The starting design was a 63-residue minibinder that laid two helices against an Arf-GAP domain-containing protein from Selaginella moellendorffii.

Target sequence: MASNAAARAQKEADSHLKALMAWPENQKCADCGASKPRFASITLAVFLCNRCYGIHRGVGAHITRTKCVGLDRWTPEEVHRMKCIGNAVAAAYWEQRLPQGIQRPSPESPDSEVERWIRDKYEKRLFCPPDLPPPEAPKFAIEVLQRVFFADTLLKGL

Starting binder: MSERERRREELKRRIRRIFRRELSPYVETLKNGSEDEKAEAAREAQVRYYRLRAEALKMIASQ

The predicted pose of the binder on its target:
Amino acid sequence: MASNAAARAQKEADSHLKALMAWPENQKCADCGASKPRFASITLAVFLCNRCYGIHRGVGAHITRTKCVGLDRWTPEEVHRMKCIGNAVAAAYWEQRLPQGIQRPSPESPDSEVERWIRDKYEKRLFCPPDLPPPEAPKFAIEVLQRVFFADTLLKGL
Amino acid sequence: MSERERRREELKRRIRRIFRRELSPYVETLKNGSEDEKAEAAREAQVRYYRLRAEALKMIASQ
């Protein structure tokens, strides 16, 4: 019974992740734009190609922890974070303040250029808003709207 | 209060009004939708929020 329940839970997680990977925003790697990413950062809640997944592992688990879809075990909470965030929300936060003249890498970019981009974005936090935490997967409904409707914190630090 | 401070406060009020208008369409779904509907609305609302915030900061900085 317990082993069958664990197997069903993992099949359920894989099914959810497959559906998420079909969304247009998740069909390209969050960091270099390579097609059909099958890896993820569960910390950043983004889908990654094999190359960028490897680079993330070199950055360190204190910044980004990674899993392979279909091979690693995923918790319901990790799947939920992917549902609530994903590549579009993550990009809107992590790349919000990208200066003109800074170009995103492409699938054809050298590995060293992609690594610099990944470290600049997530480790050095060069392009995200300095006064906001990264996206979370709380019950965002009320909390996001509370920031907008009830809080002078919308423009805090200005 | 200086004229610059008054204009800045008025701009912030306009920005809040824009945010409420642009994000209010998500409120019902975020409160009462299915889990999948809530997740989709949360993603769309968050993307719009971050983009609107980035534009608002540019507007205030240009004052």
């Amino acid at each position: 019974m317990a082993s069958n329940a664990a197997a069903r839970a993992q099949k359920e997680a894989d099914s959810h992740l497959k559906a998420l990977m079909a969304w247009p925003e998740n069909q390209k790697c969050a960091d270099c734009g390579a097609s059909k990413p099958r890896f993820a950062s569960i910390t950043l809640a983004v889908f990654l190609c094999n190359r960028c997944y490897g680079i993330h592992r070199g950055v360190g688990a204190h910044i980004t922890r990674t899993k392979c879809v279909g091979l690693d075990r995923w918790t319901p909470e990790e799947v939920h974070r992917m549902k609530c965030i994903g590549n579009a929300v993550a990009a809107a936060y992590w790349e919000q303040r990208l200066p003109q003249g800074i170009q995103r890498p492409s699938p054809e970019s050298p590995d060293s250029e992609v690594e610099r981009w990944i470290r600049d974005k997530y480790e050095k936090r060069l392009f995200c808003p300095p006064d906001l935490p990264p996206p979370e997967a709380p019950k965002f409904a009320i909390e996001v709207l509370q920031r907008v409707f009830f809080a002078d914190t919308l423009l805090k630090g200005l | 209060m200086s004229e610059r401070e008054r204009r800045r406060e008025e701009l912030k009020r306009r920005i809040r009004r824009i945010f409420r208008r642009e994000l209010s369409p998500y409120v019902e779904t975020l409160k009462n939708g299915s889990e999948d509907e809530k997740a989709e609305a949360a993603r769309e609302a968050q993307v719009r929020y971050y983009r609107l915030r980035a534009e608002a900061l540019k507007m205030i900085a240009s004052q």

Binder helix 1 lay along the target's hydrophobic C-terminal region, with F19, L23, V27 and L30 covering target L154, V148, L145 and A141. Helix 2 ran from target K83 and C84, past V89 and Y93, to the loop residues L132 and L158. Salt bridges joined binder R16, D36 and R53 to target D152, K83 and D131, respectively.

All structures and outcomes here are computed views of the interface, not laboratory measurements. Each step mutated the best design so far, called the baseline.

## Step 1: positions 8 and 23

Introducing R8Y+L23K into the binder decreased its predicted affinity. Binder L23 had rested on target V148, whereas lysine lay against F149, and Y8 lost the arginine's faint contact with target L158. A charge on this hydrophobic patch was a plausible cost, though neither mutation was tested alone.

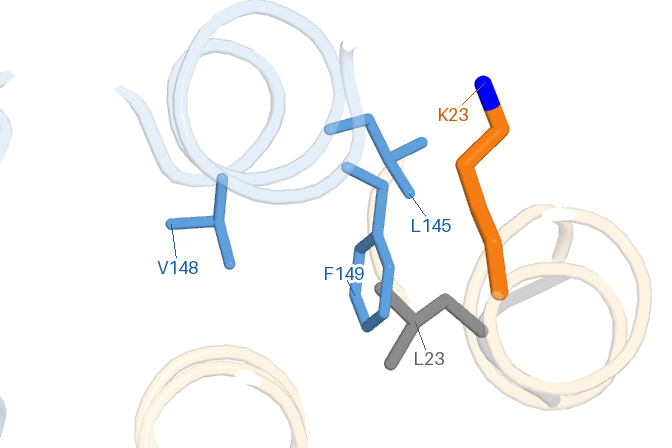
L23K beside target L145, V148 and F149, with the old side chain gray, the new one orange and target residues blue. In every panel, a dashed line is a polar contact in that particular model; the discussion ignores those that don't recur across predictions.

## Step 2: positions 20 and 53

Once R20L+R53L was introduced, the modelled interaction weakened. Binder L53 still met target L132 but could not replace the salt bridge to D131. L20 lost a light touch on target V148 and F149, and binder L23 came off V148, so the added hydrophobicity bought no new packing.

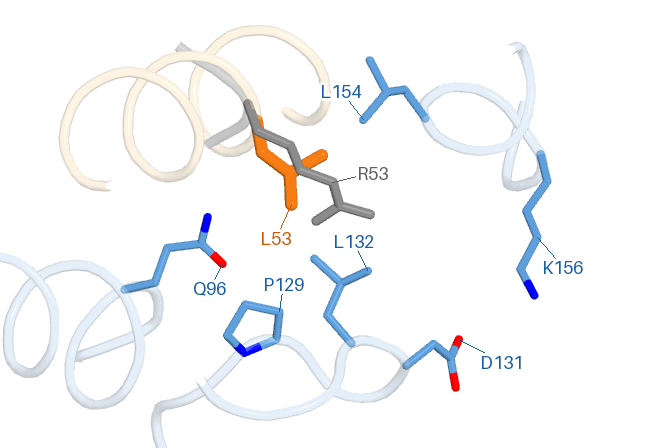
R53L among target P129, D131, L132 and L154.

## Step 3: positions 8 and 42

In the computed complex, R8M+A42T bound about as favorably as the baseline and was not kept. Binder T42 reached target C84, P138 and V144, where alanine had made no stable contact, while M8 only grazed target L158, as before. Binder F19 lost target L154, which may have offset the gains.

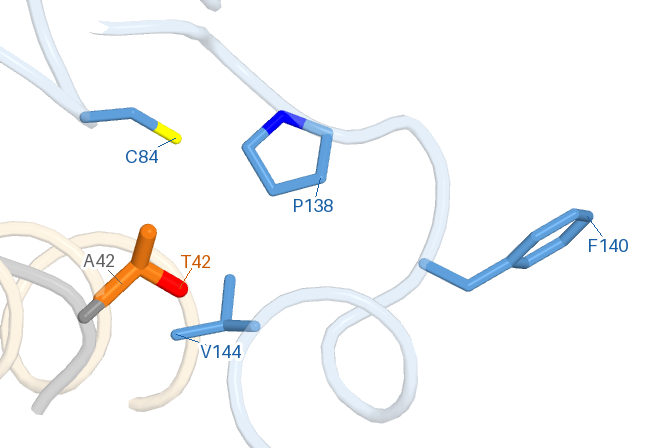
A42T with target C84, P138, F140 and V144.

## Step 4: positions 27 and 53

V27F+R53Y moved predicted binding up and became the baseline. Binder F27 extended valine's contact with target L145 to Q146 and F149. Y53 gave up the salt bridge to target D131 but kept L132 and added P129 and L154. Both rings covered more surface, and either could have supplied the improvement.

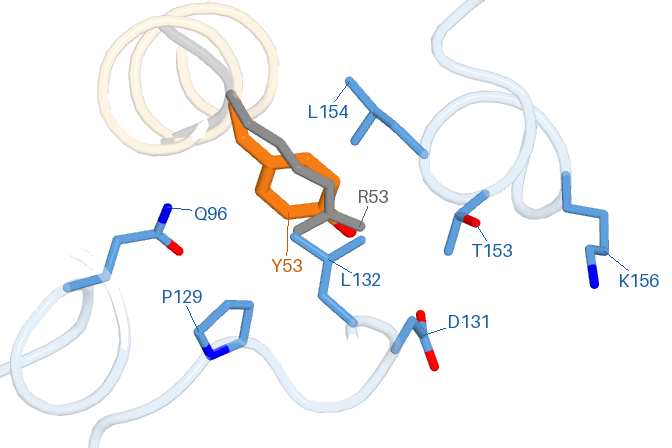
R53Y near target P129, D131, L132 and L154.

## Step 5: positions 43, 46 and 49

Variant R43L+Q46N+Y49K was predicted to be affinity-lowering. Binder R43 had hydrogen-bonded to the target backbone at K83, and Q46 at C84 and E136. Those bonds disappeared as the binder shifted and both replacements met target H80. K49 kept target V148 but lost L132. The backbone bonds had probably helped hold helix 2 in register.

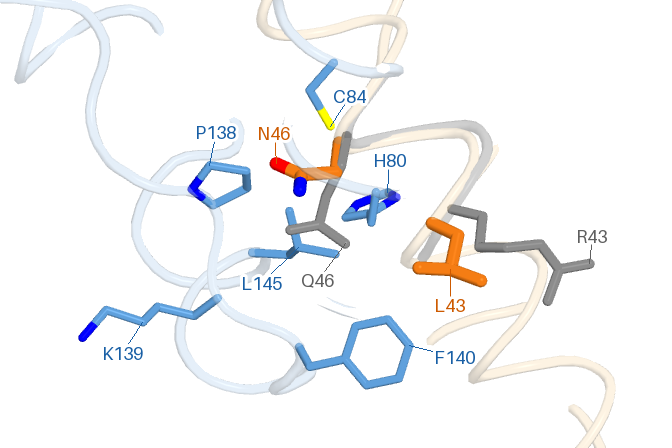
Q46N and R43L near target H80, C84 and P138, with the old binder laid onto the new pose.

## Step 6: positions 20, 43 and 46

Introducing R20F+R43Q+Q46R left predicted affinity about unchanged, and the baseline stood. The binder shifted again, losing the original backbone bonds and its salt bridge to target K83. This time R46 paired with target E77 and hydrogen-bonded to H80 and the backbone of A137 and P138, which may have compensated. Q43 met target H80, and position 20 traded target F150 for V148.

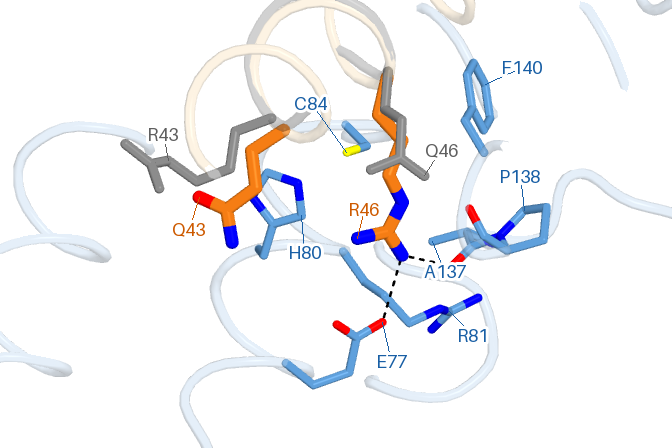
Q46R and R43Q near target E77, H80, A137 and P138, with the old binder laid onto the new pose.

## Step 7: positions 16 and 27

With R16I+F27I in place, the computed interaction weakened. Binder I16 kept target L155 and added A151, but I27 held only target L145, giving up Q146 and F149. The smaller, branched side chain apparently could not span the surface that the ring had covered.

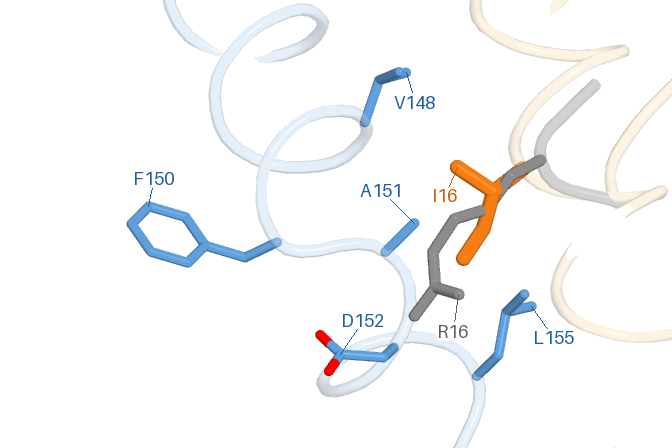
R16I beside target A151, D152 and L155.

## Step 8: positions 49 and 50

In the modelled complex, Y49L+Y50K bound far less favorably than the baseline. Binder Y49 had lain against target L132 and V148, and Y50 against A92, Y93, L132 and P135. The variant could not be placed reliably, so its contacts were unknown. Removing both rings probably dismantled a central hydrophobic cluster.

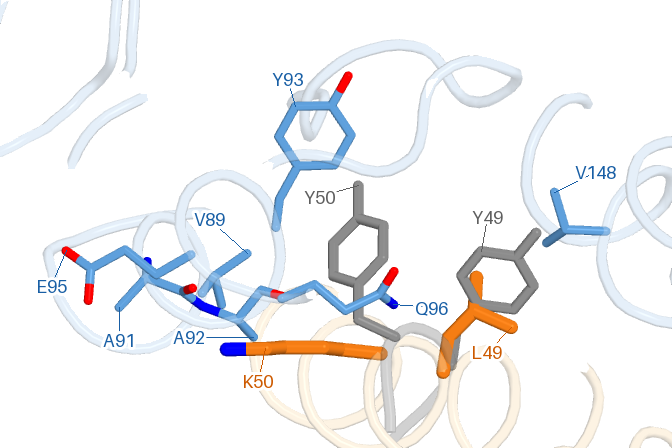
Y50K and Y49L laid onto the earlier design's pose, near target A92, Y93, Q96 and V148.

## Step 9: positions 12 and 42

K12W+A42V brought predicted binding down. Binder K12 had touched target L158 and hydrogen-bonded to its backbone; tryptophan bonded to D152 instead, keeping L155. V42 met only target P138, as alanine had. Binder R16, F19 and R20 also lost contacts, suggesting that the bulky ring unsettled helix 1.

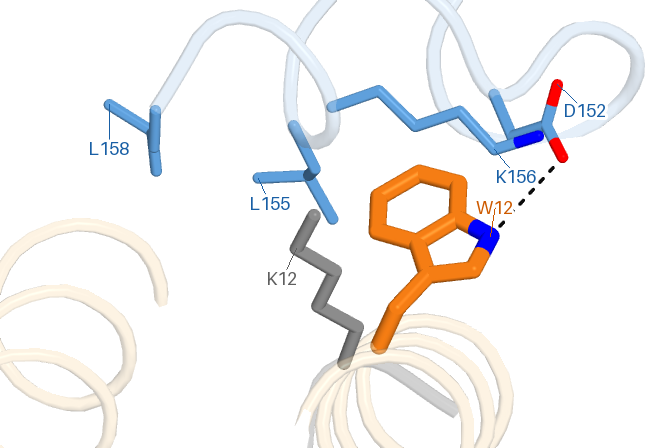
K12W with target D152, L155, K156 and L158.

## Step 10: positions 27 and 53

Variant F27A+Y53W was computed to be affinity-lowering. Binder A27 scarcely reached target L145 and left Q146 and F149 altogether. W53 retained target L132 and L154 but lost P129, so the larger ring offered no apparent compensation for the packing removed from helix 1.

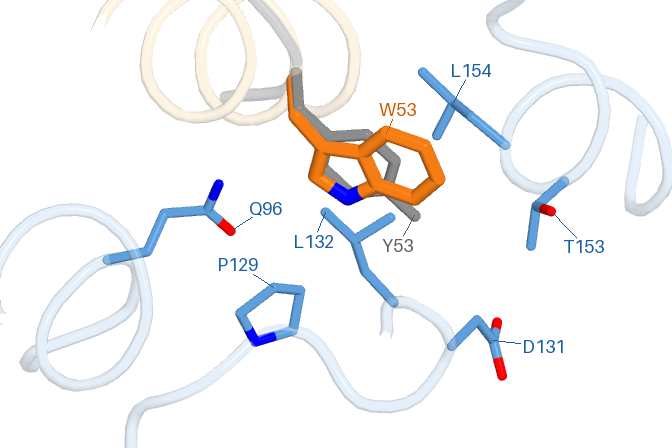
Y53W among target P129, L132 and L154.

## Step 11: positions 16 and 53

Introducing R16E+Y53F decreased the expected affinity. Binder E16 left target L155 and only brushed F149, F150 and A151, while F53, lacking the hydroxyl, lost target P129. An acid near target D152 may also have been repelled, so the hydroxyl's own value remained unclear.

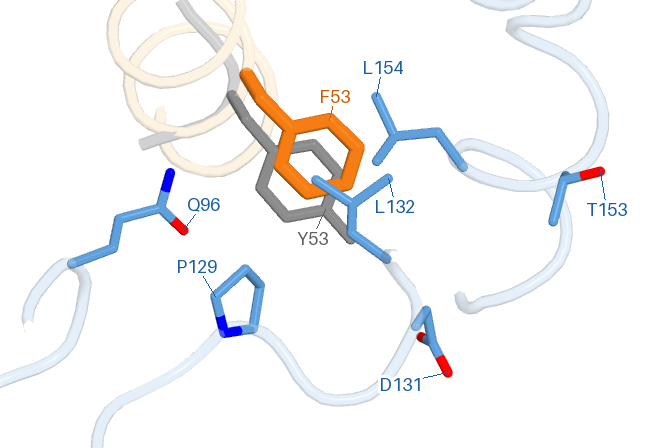
Y53F beside target P129, D131, L132 and L154.

## Step 12: positions 42 and 57

Once A42L+L57A was introduced, the predicted interaction strengthened, and both mutations were carried forward. Binder L42 reached target C84 in place of P138, while A57 only skimmed target R97 and the L154 that leucine had pressed against. Binder R43 gained a salt bridge to target E25, and V47 and Y50 gained target A88 and V89, respectively. Adding bulk at one end of helix 2 and trimming the other may have seated it better.

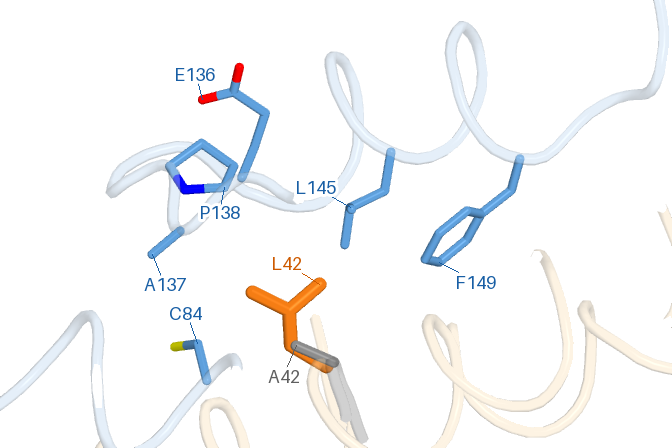
A42L with target C84, E136 and P138.

## Step 13: positions 43 and 57

In the computed complex, R43H+A57L bound less favorably than the baseline. Binder H43 kept target W23, C84 and V89 and added I85, but a hydrogen bond replaced the salt bridge to target E25. L57 regained target L154. The extra contacts did not pay, perhaps because the mostly neutral histidine lost the charge pairing or because leucine undid the earlier fit.

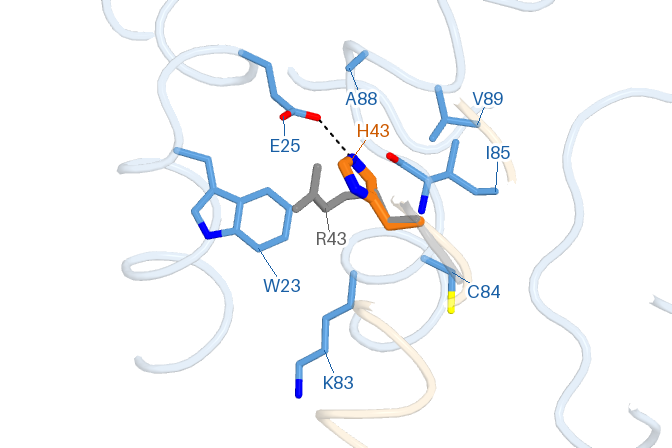
R43H among target W23, E25, C84, I85 and V89.

## Step 14: positions 24 and 50

S24G+Y50H sent predicted binding sharply down. Binder H50 kept target A92 and Y93 but lost V89, L132, P135 and the backbone hydrogen bond to Q96. The smaller, more polar ring probably underfilled this site. Position 24 had no lasting target contact in either form, although glycine could have destabilized helix 1.

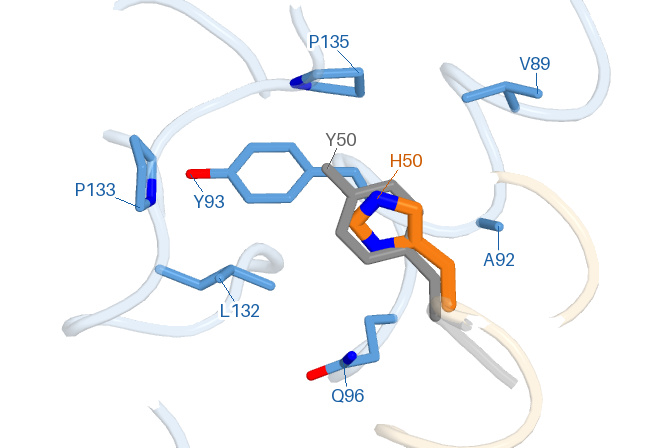
Y50H with target V89, A92, Y93, L132 and P135.

## Step 15: positions 12, 53 and 56

Variant K12Q+Y53R+A56Y was predicted to lower affinity. Binder Q12 lost target L158. R53 exchanged tyrosine's hydrogen bond to target D131 for a salt bridge but lost L154, and Y56 found no stable partner where alanine had grazed L154. Together these changes suggested a looser grip on the target's tail.

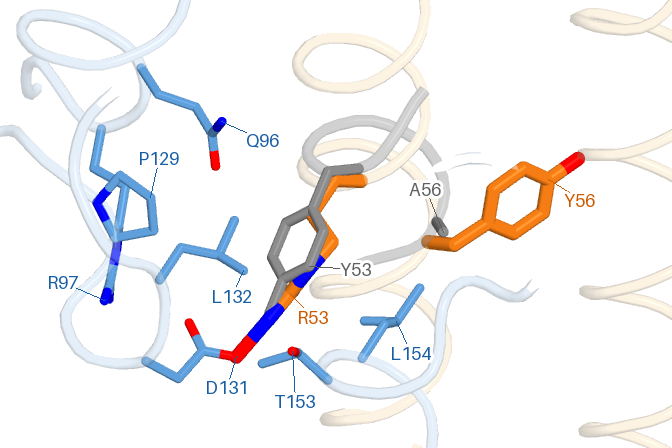
Y53R and A56Y near target D131, L132 and L154.

## Step 16: positions 18, 38 and 44

Introducing I18R+K38R+E44K increased the computed affinity, giving a new baseline. None of the old side chains had steadily engaged the target, and of the new ones only R38 brushed target K139. Binder R20 and L23 gained target F150, but the contacts did not really explain the result. Added positive charge may have acted indirectly.

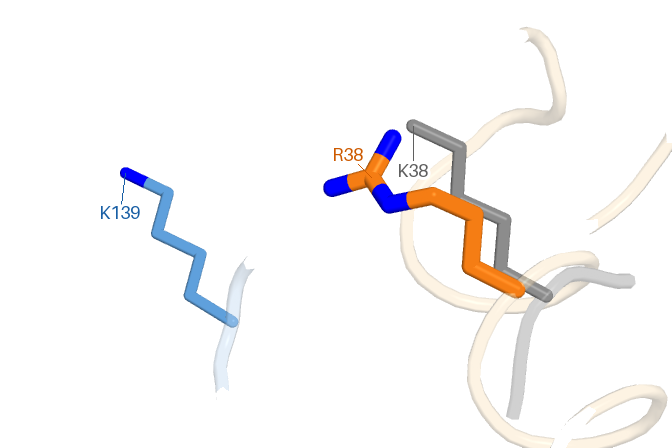
K38R beside target K139.

## Step 17: positions 47 and 53

Once V47L+Y53R was introduced, the modelled interaction strengthened, and both mutations joined the baseline. Binder L47 covered target A88 and V89, as valine had. R53 let go of target D131 and hydrogen-bonded to the backbone of L154 and K156, lying against Q96, L132, L154 and L158. The same mutation had paired with D131 in step 15, so arginine's value seemed to depend on its surroundings, though L47 may equally have supplied the gain.

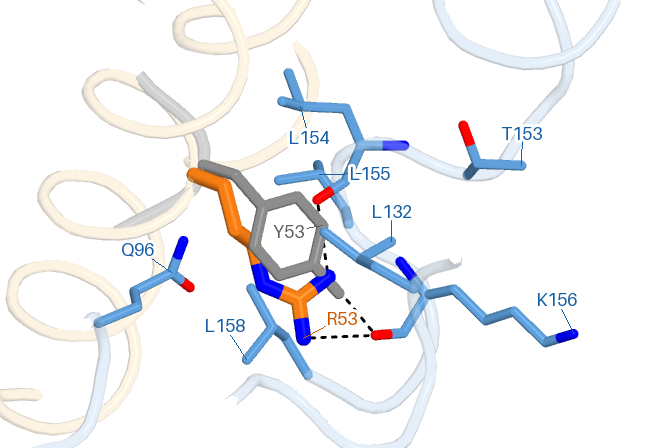
Y53R among target Q96, L132, L154, K156 and L158.

## Step 18: positions 42 and 46

In the predicted complex, L42A+Q46E bound far less favorably than the baseline. Binder A42 traded target C84 and V144 for P138. E46 kept target V89 but lost P135 and the backbone bonds to C84 and E136. Glutamate cannot donate hydrogen bonds to carbonyls as glutamine can, and burying its charge was probably costly too.

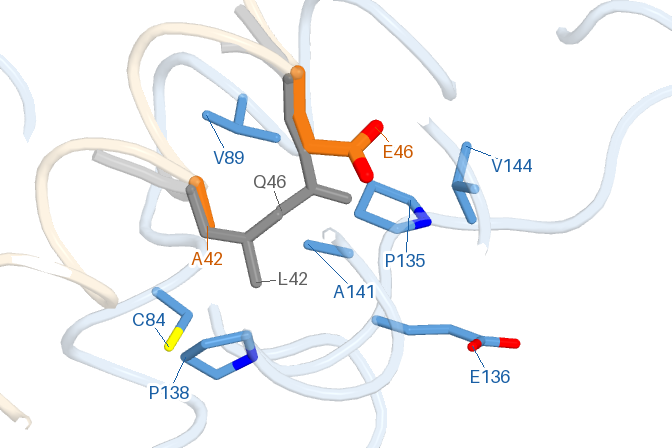
Q46E and L42A with target C84, E136, P138 and V144.

## Step 19: positions 46 and 47

Q46R+L47I drove predicted binding far below the baseline. Binder R46 kept the backbone bond to target E136 but lost the one to C84, while I47 retained target A88 and V89. Binder R16 and R43 lost their salt bridges to target D152 and E25. Arginine had been tolerated in the shifted pose of step 6, but may have been too long for this arrangement.

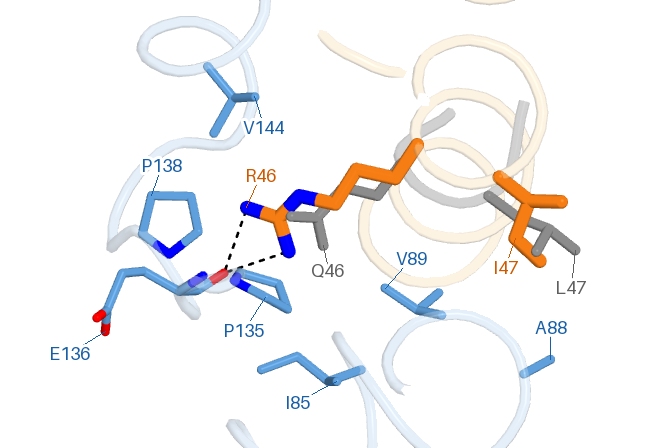
Q46R and L47I near target A88, V89, P135 and E136.

## The resulting design

The best design came from step 17. It carried I18R+V27F+K38R+A42L+E44K+V47L+L57A, with position 53 back at its original arginine. It was predicted to bind far better than the start, through a confidently modelled interface.

Final binder: MSERERRREELKRRIRRRFRRELSPYFETLKNGSEDERAEALRKAQLRYYRLRAEAAKMIASQ

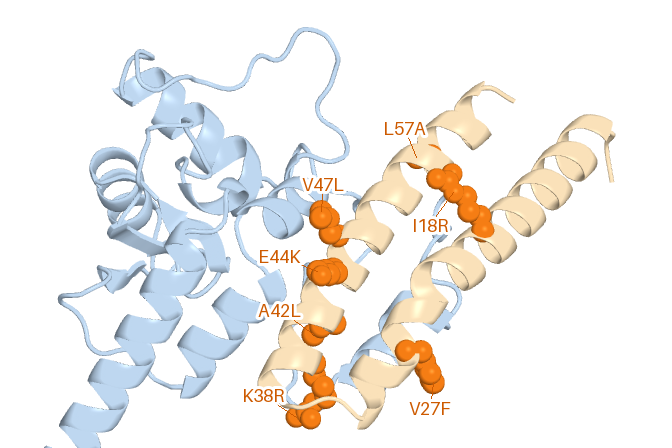
The final complex, with the target pale blue, the binder pale orange and side chains that differ from the start as orange spheres.

The predictions favored an aromatic center on binder helix 2, with Y49 against target L132, V148, F149 and L154, and Y50 among V89, A92, Y93, L132 and P135. Beside it they favored a neutral amide at binder position 46, bridging the target backbone at C84 and E136, and arginine at 43, paired with target E25. Leucines at binder 42 and 47, alanine at 57 and an R53 that reached the tail's backbone completed the best arrangement.

On helix 1, the favored pattern was a hydrophobic face of F19, L23, F27 and L30 over target L145, F149 and their neighbors, with binder K12 and R16 holding target L158 and D152. Because mutations always came in groups, each preference remained an inference. The predictions argued against a charge at binder 23 or a smaller side chain at 27, and most strongly against combinations that replaced Y50 or put a charge at 46 without a partner to receive it.